# Designing a minibinder against the Helicobacter effector Tae4

The target was Tae4, an amidase effector of the type VI secretion system, with this sequence: MVGGTPLSEYINYKNFFGRSAGYADYSNTCALQVSYALNYGGMPIKDSISRDKTKRPKGFENVTILQGTDNHNYITGVINITSFLQLKSFWGNADEPYNPKTMTTKQENINFYNNEFSKFDKSGVVAMIISGWSNADGHITLWNGKDKKFLDNFNYLLDVRDIVIIKKLYFWELL

We began with a 63-residue minibinder: MLTEDELKGDDMSPEERAVLIKASRFVLAYLMAGNSPAAEEALRRMEEAEEEFRRLRRERRRR

This is the structural model for those sequences.
């Protein structure tokens, strides 16, 4: 498989995108992994979303788009990549009932997990828009509906930090 | 993985697109699962979806 783990390629990411200290400290690379999956999974971003801001779908004019040395386009940031995934040219709208689930408070996160999501039996991709992080706007990971676990071995809905709140949760089924 | 030539169709049937969406999701699952047993399953599913895409495209082009 092409590519390596995001952390193991830290120096490679600088060379891969070229330039500048602005790309040196990506603490959350899941949006880049999703970009890679689109580019090499049959839905190249460059075929649908231009780097020329004047040719983009409305609402995407100011999204940062990086070009790698593989001549593919990459999107950093979970809010942006989640919006792109919902376009008809990519995955389309997230699946009911999480297209998205919208929450405002930490108590809502806790109640949602304990009473609802902990019982969710479908497996797939989860995108979470998260407030309260200093260097990322969310996280994308996998949910195993059989085992009722996130891939990461960390439950973001139950993060103990009161300021870390999942504002939106999206789900697309794998199987 | 599907090659650029395999993807460079001028249009795509709804059935082909559905399979391609599935393939891209399995590519992501494969990347995220690393060397775990889940990665082996994601790879199998990815390859199955890619072969189904090739099959559907061959059938439509045959006419």

All structures and binding changes here were computed predictions, not measurements.

Let's look first at the site. On the target, a helix carrying Q33, Y36, A37 and Y40 led into a loop at G41 to M43. Strand residues V125, I140 and L142 offered more hydrophobic surface, as did W91 and the tail from W172 to L175. The binder laid its first helix across this site, from R17 to M32, while its opening loop touched the target around Y40 and G42.

Mutant 1. The first mutation, R to K at position 25, was flagged as a possible gain in predicted affinity. In the binder's first helix, arginine had rested against target W91 and W172 and hydrogen-bonded to the backbone of E173. Lysine kept all of that and added target L174. Elsewhere, binder R17 gained a bond to the backbone of target K88, and binder S24 met target L38. The slimmer side chain may have let the helix settle more closely. This mutant became the current lead.

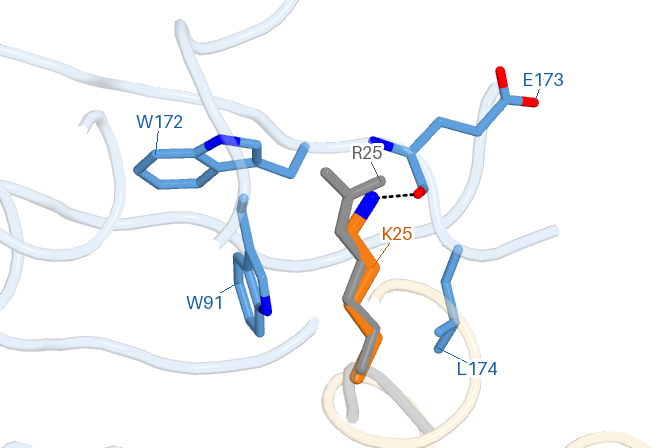
R to K at binder position 25, with the old side chain in gray, the new one in orange, and target W91, W172, E173 and L174 in blue. Each close-up shows one of several predicted models, with close polar atoms joined by dashes; the text goes by what most predictions agree on, which may be fewer bonds.

Mutant 2. Between the current lead and the mutant with L to W at position 2, the better predicted binder was the lead. Leucine, in the opening loop, had only grazed target Y40, whereas tryptophan lay against G41 and G42. However, binder R17 lost its bond to target K88, and binder F26 lost target L175. Accommodating the large ring may have disturbed the helix, and leucine stayed.

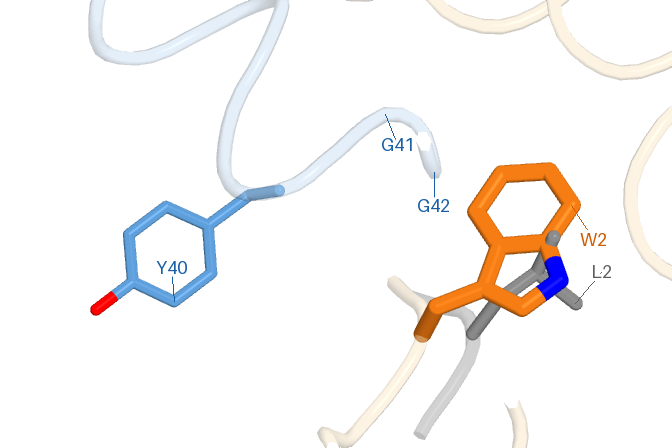
L to W at binder position 2, with target Y40, G41 and G42.

Mutant 3. The mutant with I to F at position 21 was predicted to lose a great deal of affinity. Isoleucine, on the first helix, had nestled against target M43 and W91, good partners for a branched hydrocarbon. With phenylalanine, the binder could not be placed reliably, so there were no new contacts to interpret. The ring may simply have been too large. The lead was unchanged.

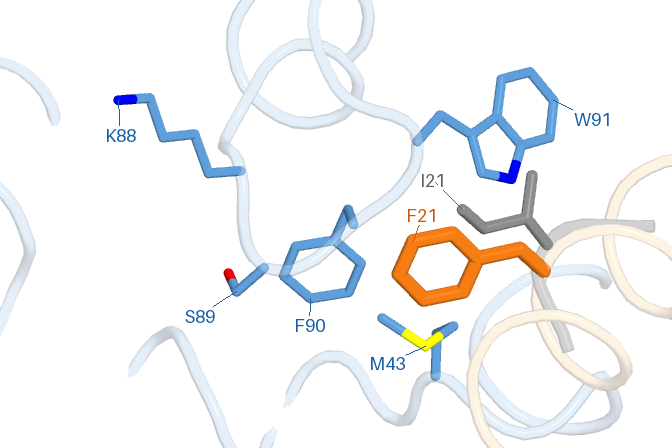
I to F at binder position 21, with target M43, F90 and W91.

Mutant 4. With S to V at position 24, predicted binding stayed about where it was. Serine, midway along the interface helix, had touched target L38 and G41 and hydrogen-bonded to W91. Valine gave up that bond but added nonpolar contact with target A37, M43 and W91. The salt bridge from binder E4 to target K46 also disappeared. Gains and losses plausibly cancelled, and the lead kept serine.

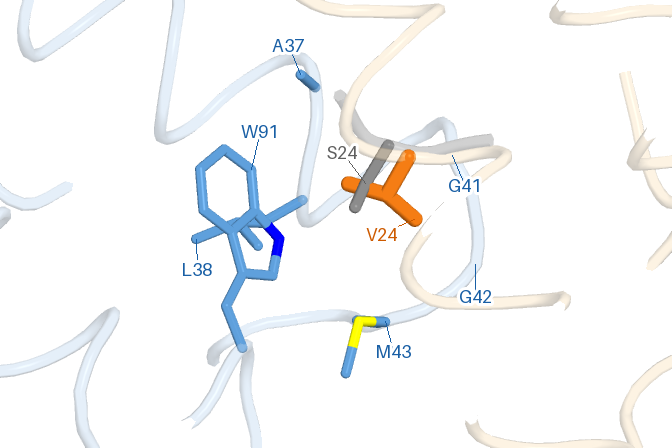
S to V at binder position 24, with target A37, L38, G41, M43 and W91.

Mutant 5. For K to V at position 25, the prediction flagged a large possible loss of affinity. Valine still touched target W91 and L174 and picked up V125, but it lost W172 and the bond to the E173 backbone. Binder S24 also let go of target G41 and W91, and binder L28 of target A37, although binder Y30 gained a bond to target G4. A short side chain with no hydrogen-bond donor apparently could not do lysine's job, so lysine remained.

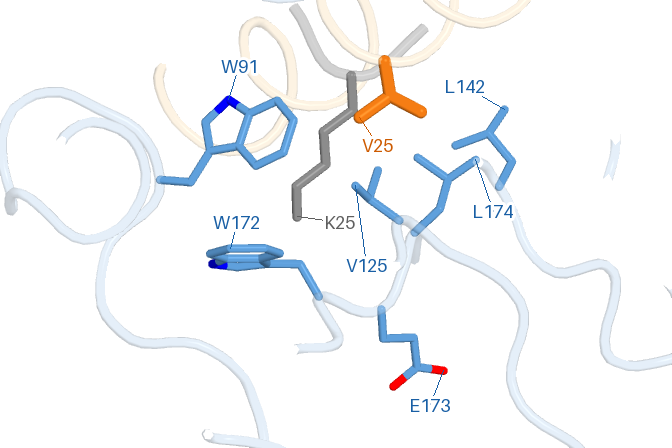
K to V at binder position 25, with target W91, V125, W172, E173 and L174.

Mutant 6. When L to T at position 31 was set against the current lead, the lead was predicted to bind better. Leucine, near the end of the interface helix, had leaned on target Q33 and Y36, while threonine reached only A37. Binder V27 and L28 made new contacts, but S24 lost target L38 and G41, and the binder's E4 salt bridge broke. Threonine was probably too small and polar for this surface, and it was dropped.

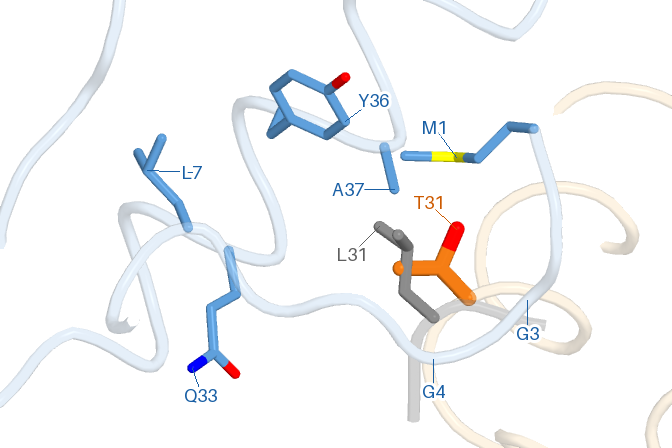
L to T at binder position 31, with target L7, Q33, Y36 and A37.

Mutant 7. The mutant combining A to V at position 29 with L to I at position 31 gained predicted affinity. Valine kept alanine's contact with target L142 and extended to L174. Isoleucine kept target Q33 and Y36 and added L7, S8, I11 and A37. The binder's own L7 also met target P44. Both helix mutations seemed to cover hydrophobic surface more fully, but neither was tried alone, so the credit belonged to the pair. Both entered the current lead, alongside K25.

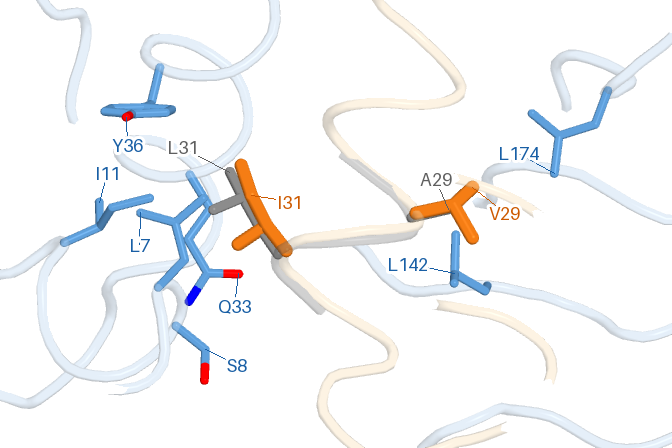
A to V at binder position 29 and L to I at position 31, with target L7, S8, I11, Q33, Y36, L142 and L174.

Mutant 8. With K to F at position 25, predicted binding went down. The ring spread over target W91, V125, W172, E173 and L174, a broader footprint than lysine's, but it could not hydrogen-bond to the E173 backbone. Binder S24 and L28 gained contacts, while V29 lost target L174. Notice that arginine and lysine both made the E173 bond, and valine and phenylalanine both lacked it. That suggested a long side chain with a donor at its tip mattered more than extra hydrophobic contact. The lead retained lysine.

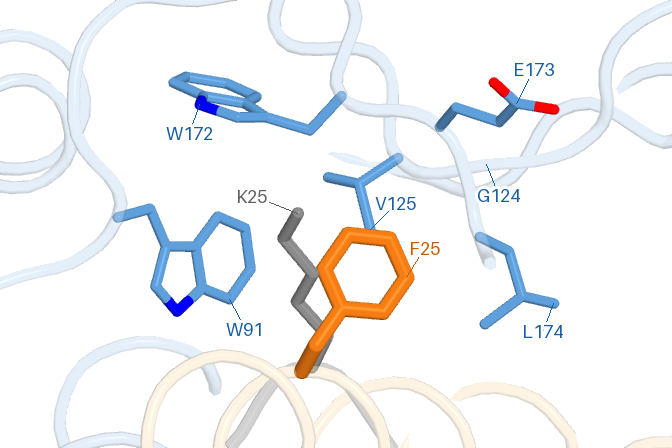
K to F at binder position 25, with target W91, V125, W172, E173 and L174.

Mutant 9. The flag on S to Y at position 24 was a steep fall in predicted affinity. In the current lead, serine sat among target L38, G41 and M43 and bonded to W91. The tyrosine mutant gave no trustworthy arrangement of the complex, so its contacts were unknown. Since valine had been tolerated without that bond, bulk was the likelier problem. The mutation was discarded.

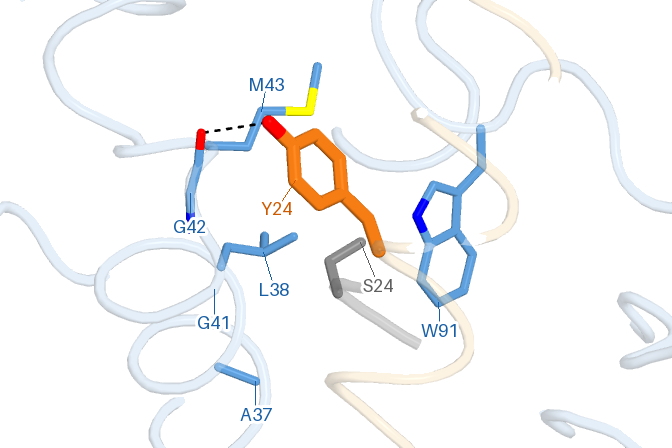
S to Y at binder position 24, with target L38, G41, M43 and W91.

Mutant 10. Of the current lead and the mutant with E to A at position 4, neither was clearly the better predicted binder. Glutamate, in the opening loop, had formed a salt bridge with target K46, and alanine made no lasting contact. Exposed charge pairs often contribute little because water competes for both partners, which may have applied here. The lead stayed as it was.

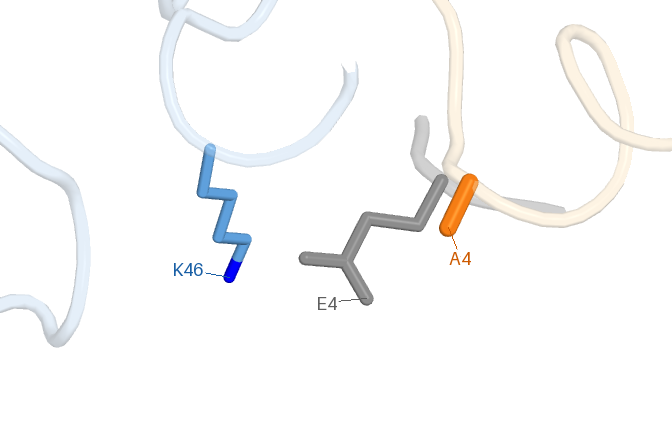
E to A at binder position 4, with target K46.

Mutant 11. The mutant with I to F at position 21, now built on the lead carrying V29 and I31, lost much of its predicted affinity. This time the contacts could be read. Like isoleucine, phenylalanine touched target M43, but it met F90 in place of W91. Two poor results on different backgrounds suggested that this spot suited a compact aliphatic side chain better than a rigid ring. Isoleucine stayed.

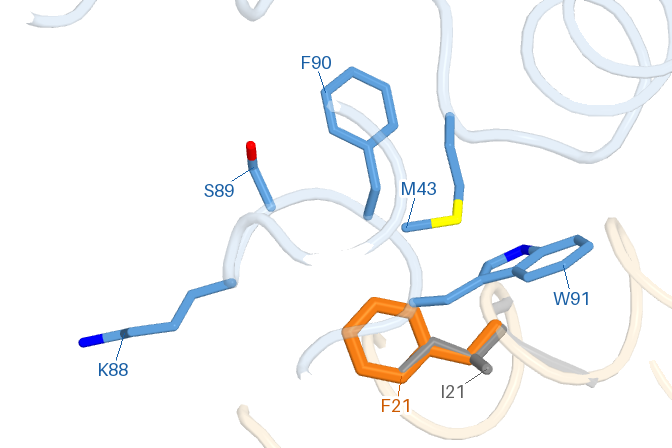
I to F at binder position 21, with target M43, K88, S89, F90 and W91.

Mutant 12. With L to W at position 28, predicted binding dropped sharply. Leucine lay at the heart of the interface, against target Q33, V34, A37 and V125. Tryptophan kept these and stretched to target I140, T141 and L142, where binder M32 had been resting. M32 lost I140 and L142 and picked up target L151. The larger ring therefore seemed to gain its contacts by displacing a neighbour, and it was not kept.

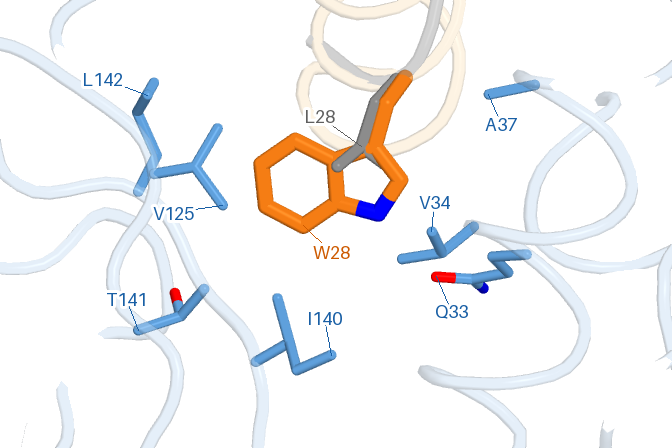
L to W at binder position 28, with target Q33, V34, A37, V125, I140, T141 and L142.

Mutant 13. For V to L at position 27, the prediction flagged a possible affinity gain. Valine, on the interface helix, had touched only target A37. Leucine held that contact and reached the ring of target Y40, with no contacts changing elsewhere. Its extra carbon probably filled available space, and leucine's greater preference for helices may also have helped. This mutant became the current lead.

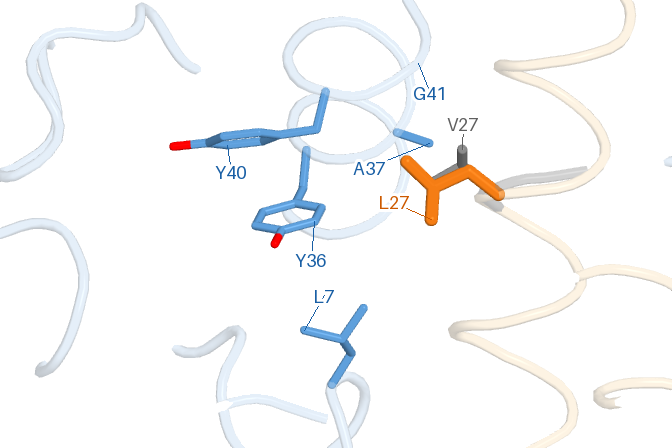
V to L at binder position 27, with target Y36, A37, Y40 and G41.

Mutant 14. Between the current lead and R to K at position 17, neither had the edge in predicted binding. Arginine, early in the first helix, had hydrogen-bonded to the backbones of target K88 and S89. Lysine kept the K88 bond and lay against S89 and M43. Either long, positive side chain seemed able to serve this target loop, and the lead kept arginine.

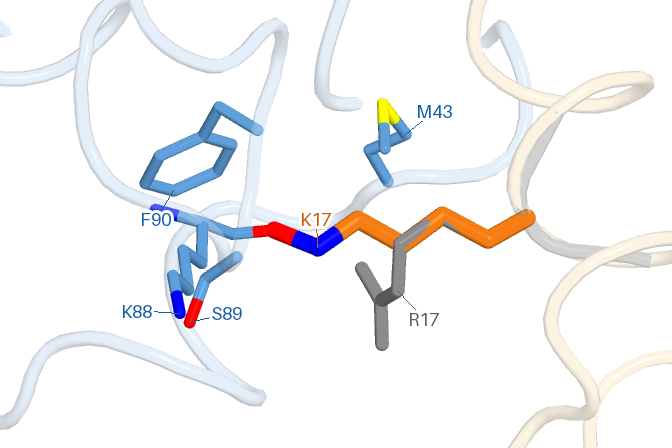
R to K at binder position 17, with target M43, K88, S89 and F90.

Mutant 15. The mutant with R to M at position 45 roughly kept its predicted affinity. Arginine had reached from the binder's second helix to bond with the backbone of target L175, while methionine found no stable partner. That peripheral bond, at the very end of the target chain, apparently added little. The mutation was not carried forward.

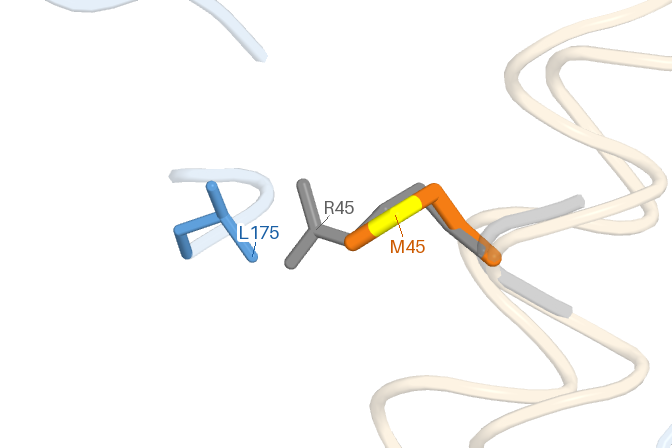
R to M at binder position 45, with target L175.

Mutant 16. With M to R at position 12 and R to K at position 17 made together, predicted binding held about level. Position 12, in a binder loop, had no persistent contact with the target as either residue. Lysine again kept the bond to target K88 and lost the one to S89, while binder S24 gained a backbone bond to target G41. This agreed with the result for lysine alone, and neither mutation was adopted.

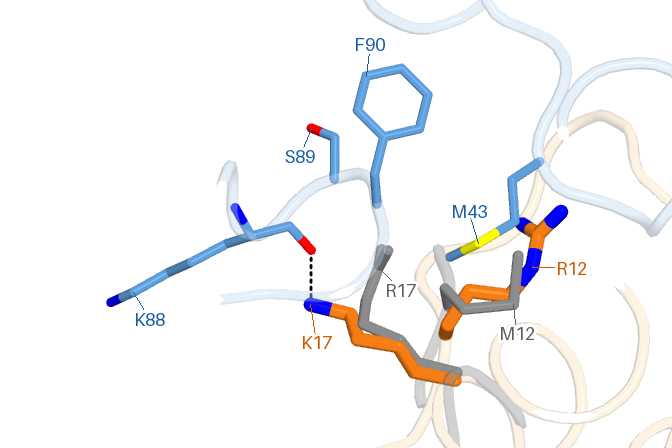
M to R at binder position 12 and R to K at position 17, with target M43, K88, S89 and F90.

Mutant 17. Pairing L to Y at position 20 with S to I at position 24 raised a flag for a large predicted loss of affinity. Tyrosine, on the interface helix, kept leucine's contacts with target G42 and M43 and added a bond to the G42 backbone. Isoleucine added target A37 and M43 but lost W91 altogether. Binder I31 gained a backbone bond to target S8, yet binder E4, L7 and L27 parted from target K46, P44 and Y40, respectively. Added bulk may have shifted the helix, though neither mutation could be blamed alone. The lead took neither.

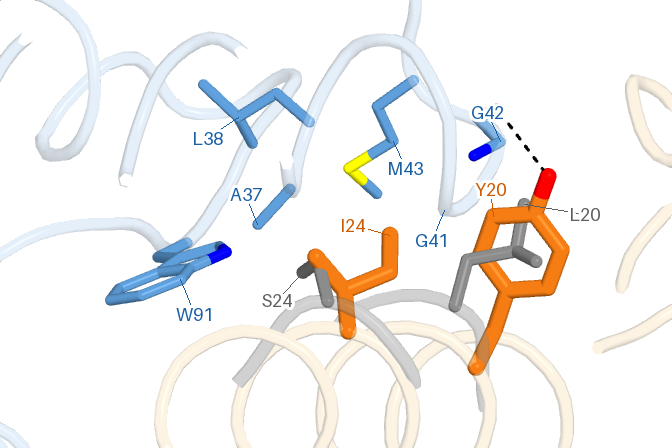
L to Y at binder position 20 and S to I at position 24, with target A37, L38, G41, G42, M43 and W91.

Mutant 18. Of the current lead and the mutant with S to T at position 24, neither was predicted to bind appreciably better. Threonine preserved serine's bond to target W91 and its contacts with L38 and G41, and added A37 and M43. There seemed to be room for an extra methyl group, but the added contacts brought no clear benefit. Serine remained.

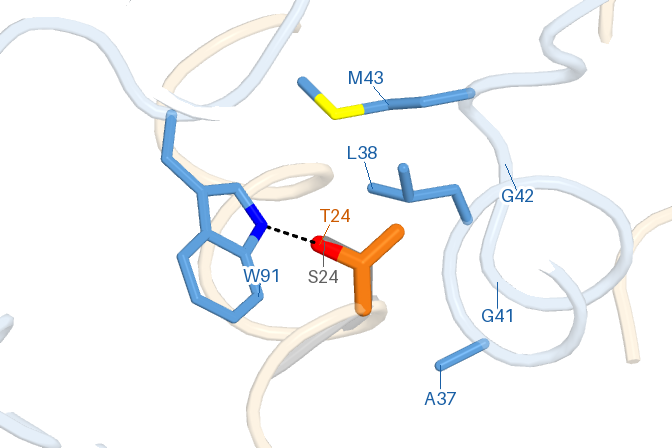
S to T at binder position 24, with target A37, L38, G41, M43 and W91.

The best design overall was therefore mutant 13, carrying R to K at position 25, V to L at position 27, A to V at position 29 and L to I at position 31. It was predicted to bind far better than the starting design, and its interface was modelled with confidence.

Its sequence was: MLTEDELKGDDMSPEERAVLIKASKFLLVYIMAGNSPAAEEALRRMEEAEEEFRRLRRERRRR

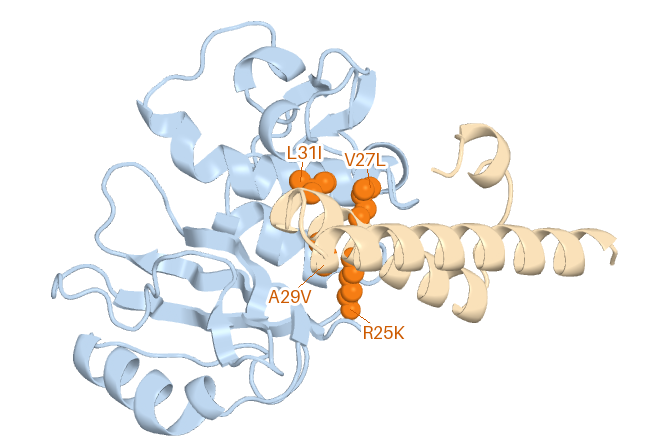
The whole final complex, with the target in pale blue, the binder in pale orange, and the side chains that differ from the start as orange spheres.

So what did this target want? The predictions favored a binder helix presenting medium-sized aliphatic side chains. Binder I21 sat against target M43 and W91, L27 against target A37 and Y40, and L28 against target V34 and V125. Binder V29 and I31, favored as a pair, extended that surface toward target L174 and I11. Binder L20 and M32 flanked this core, although neither was varied alone.

Among the polar positions, the predictions favored lysine at binder position 25, where it could lie along target W91 and bond to the E173 backbone. Position 24 suited something small, with serine, threonine and valine about equal, and position 17 accepted arginine or lysine. The outlying bonds from binder E4 and R45 could each be removed at little predicted cost.

The things to avoid were aromatic rings at binder positions 21, 24, 25 and 28, tryptophan at 2, valine at 25, threonine at 31, and enlarging 20 and 24 together. Touching more of the target was not enough, since the predictions favored added contact only where the neighbouring interactions stayed in place.